Variants of a minibinder against a Metschnikowiaceae DNA methyltransferase

The target is 6-O-methylguanine-DNA methyltransferase from Metschnikowiaceae.

Target sequence: MSLSDSTKAFHLAVYSAVLQIPHGKVCSYGHIAYLISRPQNSRLVGYSLKHSHHILPQLDTTIPNLPWWRVVQSSGNIAIRDGDDRQASLLRQEGVVVERMKVDLDEFGWFPSEIDLDL

Starting binder sequence: PPNYVPDEEVRRLLRELEEGLAEGRDEDAARAFRELMAFIADGKLNDAKLEAVFDVFDRNADQIYSILFSN

Predicted structure:
């Protein structure tokens, strides 16, 4: 097995976990890393989601739109990118309250202890 | 220090990655990327080097993944 294959498996695990976040709920980068058995790689989860529009079509063209906007920092903060508040807008469309670029994780958080990774 | 890869080794791999990409040496670039990914996965990079590696990965993401998935 090449390192290229393990890189694909990592991305597929991230995307499988993110697809399971319910509509109107959020998870954190660190918890996604925990769910895929890579608890020290939350930065790599963020990288995978940031570039998912490049990566996902090369892995599996049957996967629908990835809900990348449902992943936030463990504080509930979402990143401001080049004056772009697209993540906040997408979350609000799902009924998630976003104030000062922050989501209340007590109300909107989804943090299961395990998930089924079917990849 | 908790078994961090020496800074010079990380800098060498980053140079190999960026030079390989710039010069079309796809196997050299892919090898450097895989070694850096393994260091990230194993927690072998100090904070400064982790930031430097992600900066390079982010700037070159399209090209890196084009090479990786073309094989």
């Amino acid at each position: 097995m090449s390192l290229s294959d393990s890189t694909k498996a990592f991305h597929l695990a991230v995307y499988s976990a993110v697809l399971q976040i319910p509509h109107g709920k959020v998870c954190s980068y660190g918890h996604i890393a925990y769910l895929i058995s890579r608890p020290q790689n939350s930065r790599l989860v963020g990288y995978s989601l940031k570039h998912s529009h490049h990566i996902l079509p090369q892995l599996d063209t049957t996967i629908p739109n990835l809900p990348w906007w449902r992943v936030v920092q463990s504080s509930g903060n979402i990143a401001i990118r080049d004056g772009d508040d697209r993540q906040a807008s997408l979350l609000r469309q799902e009924g998630v309250v976003v104030e000062r670029m922050k989501v209340d994780l007590d109300e909107f958080g989804w943090f299961p202890s395990e998930i089924d990774l079917d990849l | 220090p908790p078994n961090y890869v020496p800074d010079e080794e990380v800098r060498r791999l980053l140079r190999e990655l960026e030079e390989g990409l710039a010069e079309g040496r796809d196997e050299d670039a892919a090898r450097a990327f895989r070694e850096l990914m393994a260091f990230i996965a194993d927690g072998k990079l100090n904070d400064a080097k982790l930031e430097a590696v992600f900066d390079v990965f982010d700037r070159n993401a399209d090209q890196i993944y084009s090479i990786l998935f073309s094989n």

Every structure and every effect on binding described here is predicted by computation rather than measured.

Candidate 1. The starting binder, as the first parent, receives A38E and A41Q in helix 2 and F54R and D62E in helix 3. Predicted affinity is far lower, and the parent is retained. In the parent, binder F54 lies against target R43, L44 and Y47, but the candidate cannot be placed reliably on the target. An arginine beside target R43 could be repelled, although no replacement can be singled out as the cause.

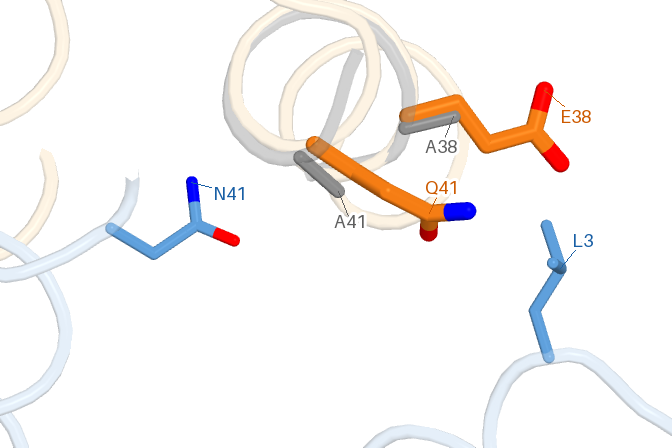
A41Q and A38E overlaid on the parent's pose near target L3 and N41, with old side chains gray, new ones orange and target residues blue. Each close-up shows one of several predicted models, with close polar atoms joined by dashes; a bond that most other predictions lack is treated as absent in the text.

Candidate 2. L50Q, E51D and F54L in helix 3 are combined with N71Q in the terminal loop. The modelled interaction gets much stronger, and this candidate becomes the parent. Binder D51 keeps the salt bridge to target R43, and L54 covers target R43, L44 and Y47 as the phenylalanine did. Binder Q50 only grazes the target, and Q71 makes no lasting contact. Elsewhere, binder M37 reaches target Y47, Y65 hydrogen-bonds to that same tyrosine, and A41 forms a backbone hydrogen bond with target R38. Shorter side chains at 51 and 54 may let the helices settle better, but the individual contributions are unresolved.

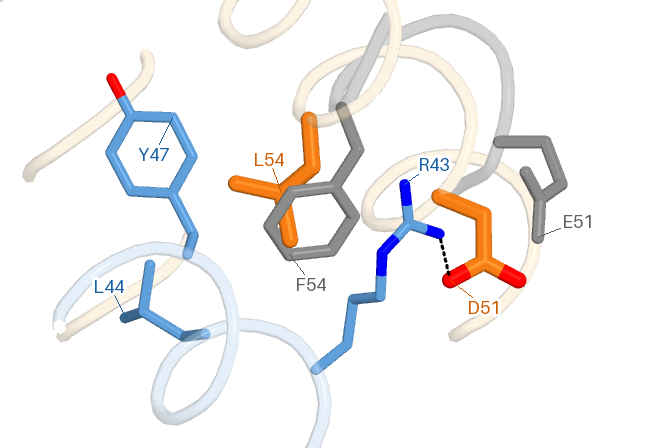
F54L and E51D beside target R43, L44 and Y47.

Candidate 3. R34I, in helix 2, is expected to enhance affinity greatly and is carried forward. The arginine only brushes target M1 and S2, whereas the isoleucine rests against both. A compact hydrophobic side chain probably suits the methionine at the target's N-terminus better than a long, flexible, charged one.

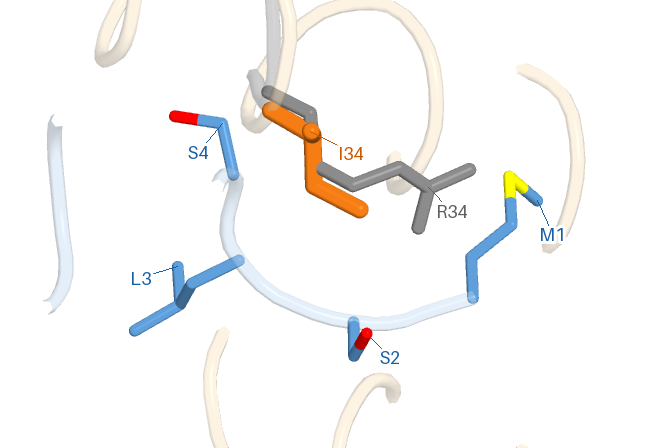
R34I with target M1, S2, L3 and S4.

Candidate 4. With R31V in helix 2, predicted affinity is much lower, so the parent stands. Both arginine and valine lie against target M1, and the contacts do not explain the loss. Exchanging arginine for a branched hydrophobic residue thus has opposite effects at binder positions one helical turn apart.

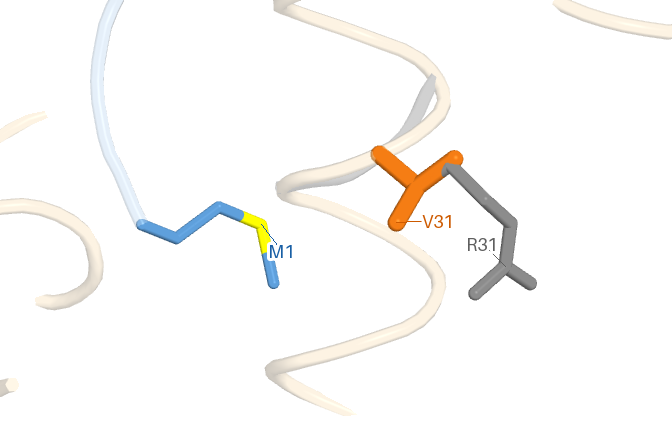
R31V next to target M1.

Candidate 5. A38T, in helix 2, leaves predicted affinity about the same and is not adopted. The alanine skims target S4, S6 and T7, while the threonine sits against S4 and hydrogen-bonds to it. The new bond may only repay the cost of fitting a larger side chain and removing water from its hydroxyl.

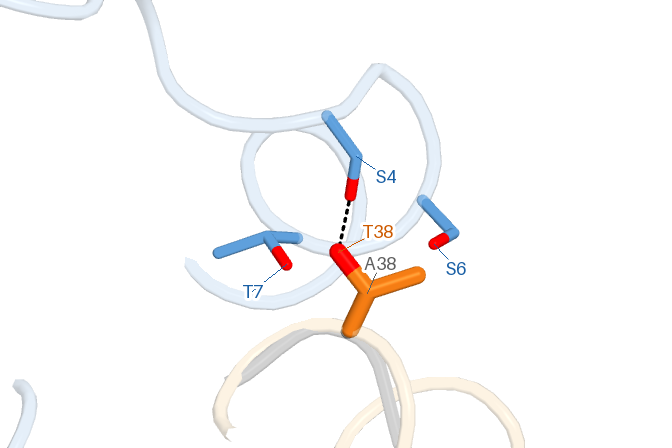
A38T facing target S4, S6 and T7.

Candidate 6. R31F and A41Q in helix 2 accompany Q50N and D62H in helix 3. The modelled interaction gets far weaker, and none is kept. Binder Q41 makes hydrogen bonds to target S6 and T7, which the alanine only grazed. However, binder N50 lacks the glutamine's hydrogen bond to target N41, H62 lacks the aspartate's bond to target H54, and F31 scarcely meets target M1. Binder E27, I34 and M37 also lose contact with target M1, S2 and Y47, respectively. These scattered losses appear to outweigh the local gain, though no single replacement can be blamed.

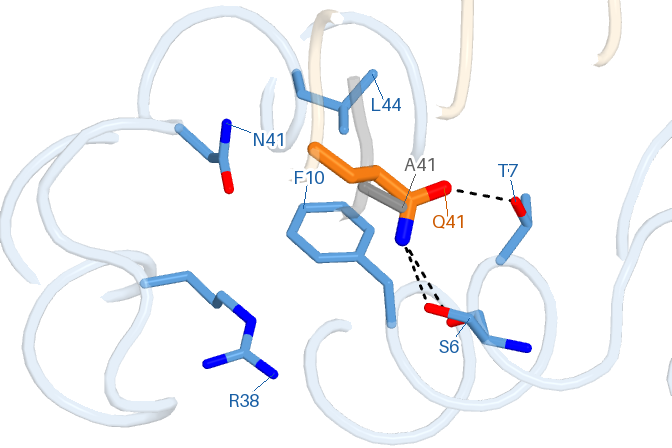
A41Q among target S6, T7, F10, R38, N41 and L44.

Candidate 7. I34Q in helix 2, together with A48S, K49Q and Y65L in helix 3, is expected to reduce affinity sharply. The parent is unchanged, and the candidate has no dependable bound orientation. In the parent, binder I34 meets target M1 and S2, and Y65 meets target Y47, H54 and I55, while A48 and K49 have no persistent contacts. The replacements at 34 and 65 are therefore the likelier causes, although this combination does not isolate them.

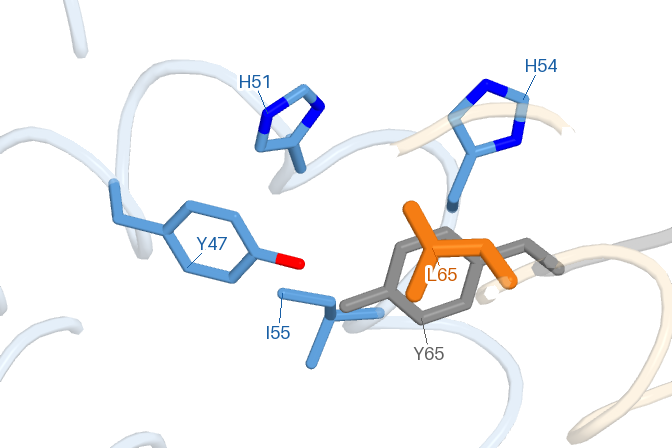
Y65L with target Y47, H51, H54 and I55.

Candidate 8. Predicted affinity is lower with D58E in helix 3, and the aspartate stays. Binder D58 forms a salt bridge with target K50 and a hydrogen bond with target H51. The glutamate makes neither and leans on target Y47 instead. Nearby, binder A61 parts from target H51, and D62 loses its hydrogen bond to target H54. Since the charge is conserved, the extra methylene presumably carries the carboxylate out of register with its partners.

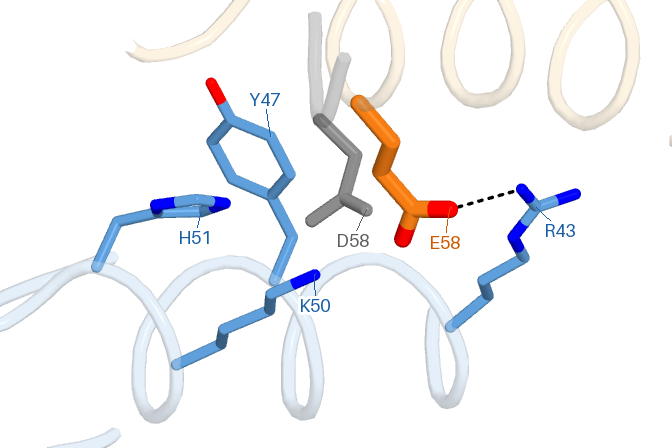
D58E near target R43, Y47, K50 and H51.

Candidate 9. Y65H, in helix 3, makes the modelled interaction much weaker and is set aside. The tyrosine hydrogen-bonds to target Y47 and lies across target Y47, H54 and I55. Histidine bonds to Y47 and H54, but its ring rests on target H51 and H54 and no longer reaches I55. Binder D58 also abandons target K50 and H51 for a salt bridge with R43. Hydrogen bonding alone seems unable to replace the coverage of the larger ring.

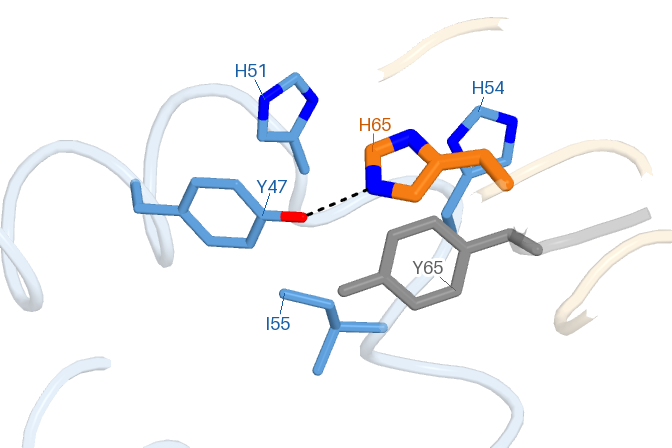
Y65H beside target Y47, H51, H54 and I55.

Candidate 10. Y65N, at the same position, is expected to reduce affinity greatly, and the parent is retained. The asparagine hydrogen-bonds to target H51 and touches H54, giving up the tyrosine's contacts with target Y47 and I55. Binder L54 also separates from target Y47, and D58 no longer lies against target K50. A short polar side chain probably cannot span this surface, and helix 3 may shift in response.

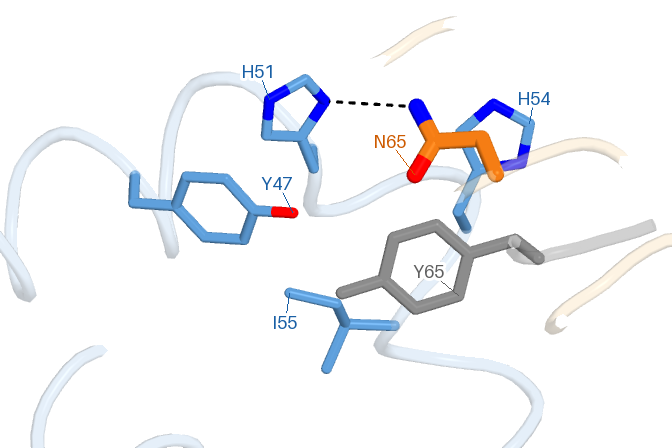
Y65N facing target Y47, H51, H54 and I55.

Candidate 11. When helix 2 carries I34A, predicted affinity is far lower, so isoleucine is kept. The contacts with target M1 and S2 disappear, and the alanine finds no stable substitute. This suggests that the benefit of R34I comes from the isoleucine's nonpolar bulk and that removing the arginine is not sufficient.

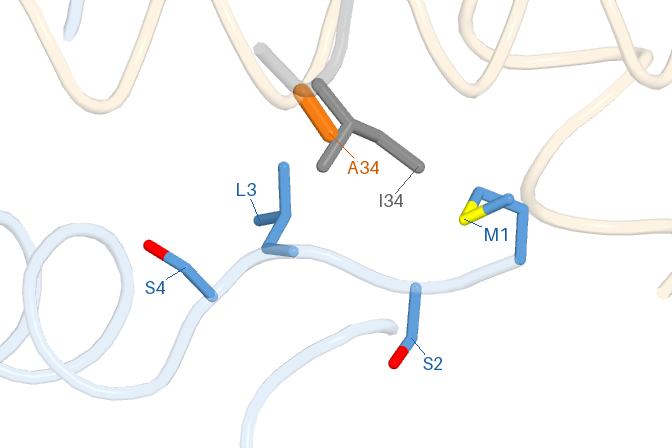
I34A with target M1, S2, L3 and S4.

Candidate 12. The modelled interaction gets stronger with F57A in helix 3, and this candidate becomes the parent. Alanine still touches target Y47, as phenylalanine did, and binder D58 now joins it there. Binder M37 and A38 gain backbone hydrogen bonds to target T7, although M37 gives up its packing against target T7 and L44. Removing the bulky ring may allow both helices to seat more favorably around target Y47.

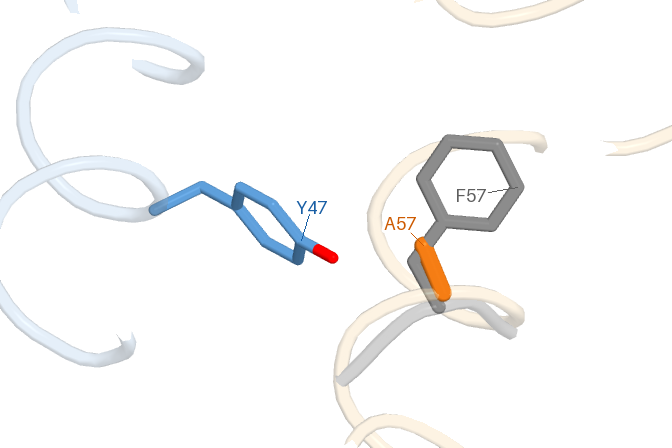
F57A next to target Y47.

Candidate 13. Y65L, now made alone in helix 3, gives much lower predicted affinity and is not carried forward. Leucine rests on target H51 and H54 but lacks the tyrosine's contacts with target Y47 and I55, including the hydrogen bond. Binder D62 loses its bond to target H54, while F69 gains contact with target H54 and Q58. Hydrophobicity alone appears insufficient, since leucine, like histidine and asparagine, fails to bridge Y47 and I55.

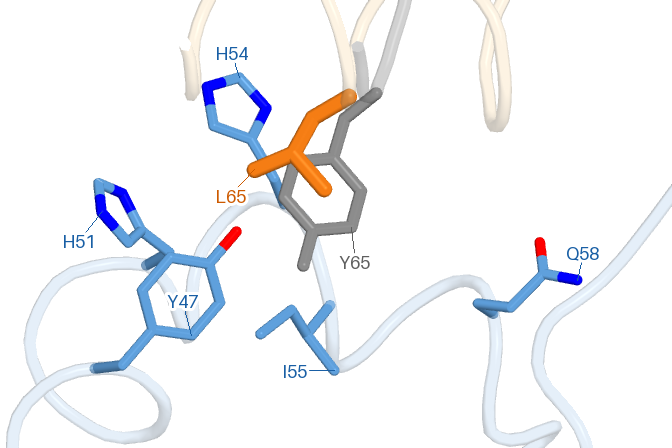
Y65L among target Y47, H51, H54, I55 and Q58.

Candidate 14. With I40M in helix 2, the modelled interaction is essentially unchanged, and the parent stands. Both side chains lie against target L44. Binder M40 adds a backbone hydrogen bond to target N41, while A41 loses contact with target S6. Either hydrophobic residue seems an adequate partner for the target leucine.

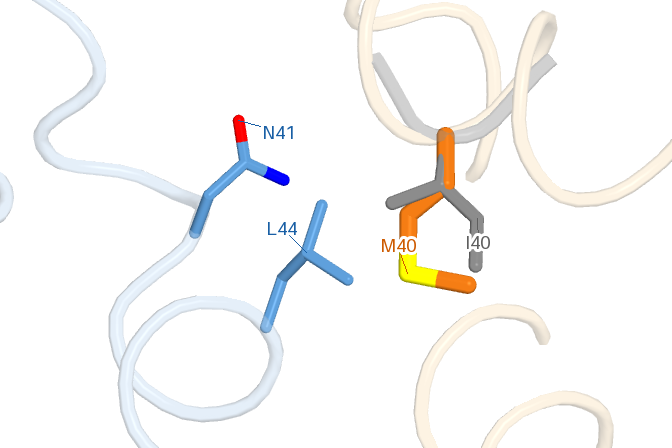
I40M beside target N41 and L44.

Candidate 15. A30M, in helix 2, is expected to have little effect on affinity and is not adopted. Alanine already touches target M1, and methionine does the same without finding another partner. The position apparently has room for a longer side chain but offers it nothing further.

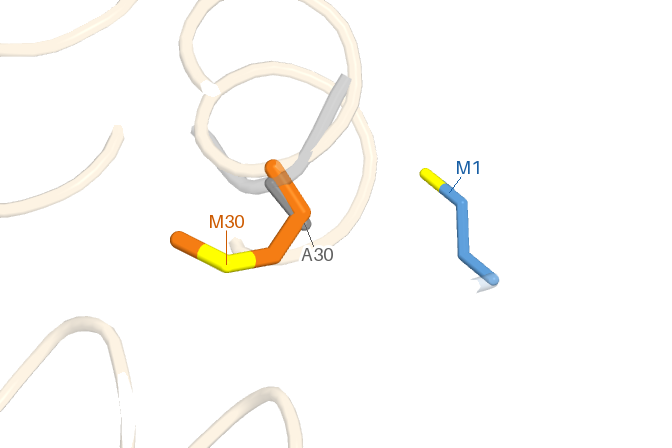
A30M near target M1.

Candidate 16. A38V, in helix 2, is expected to reduce affinity, so alanine remains. Binder A38 makes a backbone hydrogen bond to target T7, whereas valine only skims target S4, S6 and T7. Binder M37 also loses target Y47, and A41 loses target S6. Valine resembles the tolerated threonine in shape but has no hydroxyl, so it may crowd this polar segment without a compensating bond. The two replacements are made in different parents, which limits the comparison.

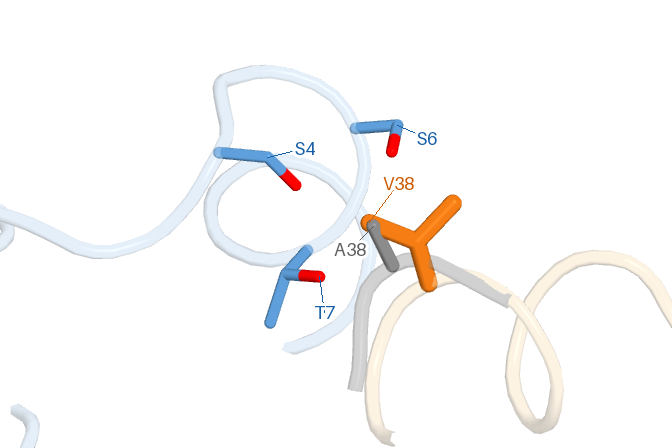
A38V facing target S4, S6 and T7.

Candidate 17. After A61D in helix 3, the modelled interaction is far weaker, and the parent is retained. The alanine sits against target H51, and the aspartate hydrogen-bonds to that residue and forms a salt bridge with target K50. Other contacts rearrange: binder F33 reaches target Y47 and M37 regains target L44, but binder L54 leaves Y47, E27 leaves target M1, and M37 loses its backbone bond to target T7. Burying a charge close to binder D58 may cost more than the new polar contacts return.

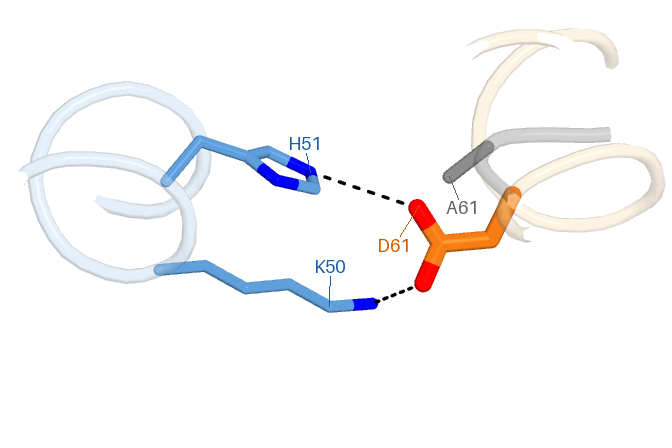
A61D with target K50 and H51, the parent binder overlaid on the candidate's pose.

The best design overall is candidate 12, which has a confidently modelled interface and far higher predicted affinity than the starting binder. It carries R34I, L50Q, E51D, F54L, F57A and N71Q.

Final binder sequence: PPNYVPDEEVRRLLRELEEGLAEGRDEDAARAFIELMAFIADGKLNDAKQDAVLDVADRNADQIYSILFSQ

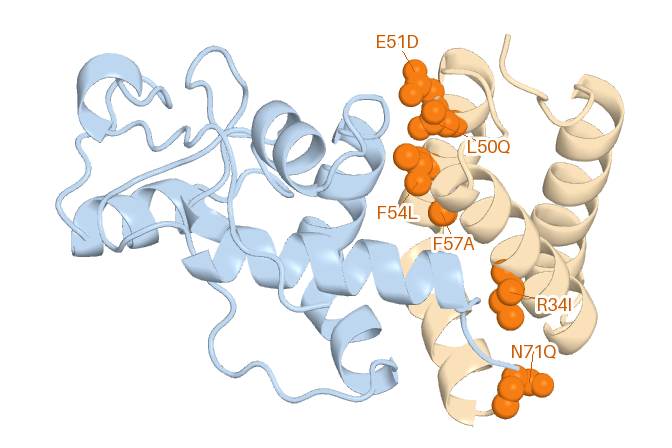
The final complex, with the target pale blue, the binder pale orange and side chains that differ from the start as orange spheres.

The predictions favor a binder that engages this target through helices 2 and 3. On helix 2, position 34 needs a sizeable hydrophobic side chain such as isoleucine against target M1 and S2, while arginine is preferred to valine at 31. Alanine or threonine suits position 38, isoleucine or methionine at 40 covers target L44, and position 30 accepts alanine or methionine.

On helix 3, the predictions favor tyrosine at 65 to span target Y47, H54 and I55, aspartate at 58 for target K50 and H51, and alanine at 57 and 61. Binder Q50, D51 and L54, supported only as a group, supply a hydrogen bond to target N41, a salt bridge to target R43 and nonpolar contact around target L44 and Y47. Binder D55 also pairs with target R43, and D62 bonds to target H54.

The replacements to avoid are smaller side chains at 65, alanine or arginine at 34, valine at 31 or 38, glutamate at 58 and aspartate at 61. An added hydrogen bond or salt bridge does not ensure higher predicted affinity when contacts elsewhere are displaced.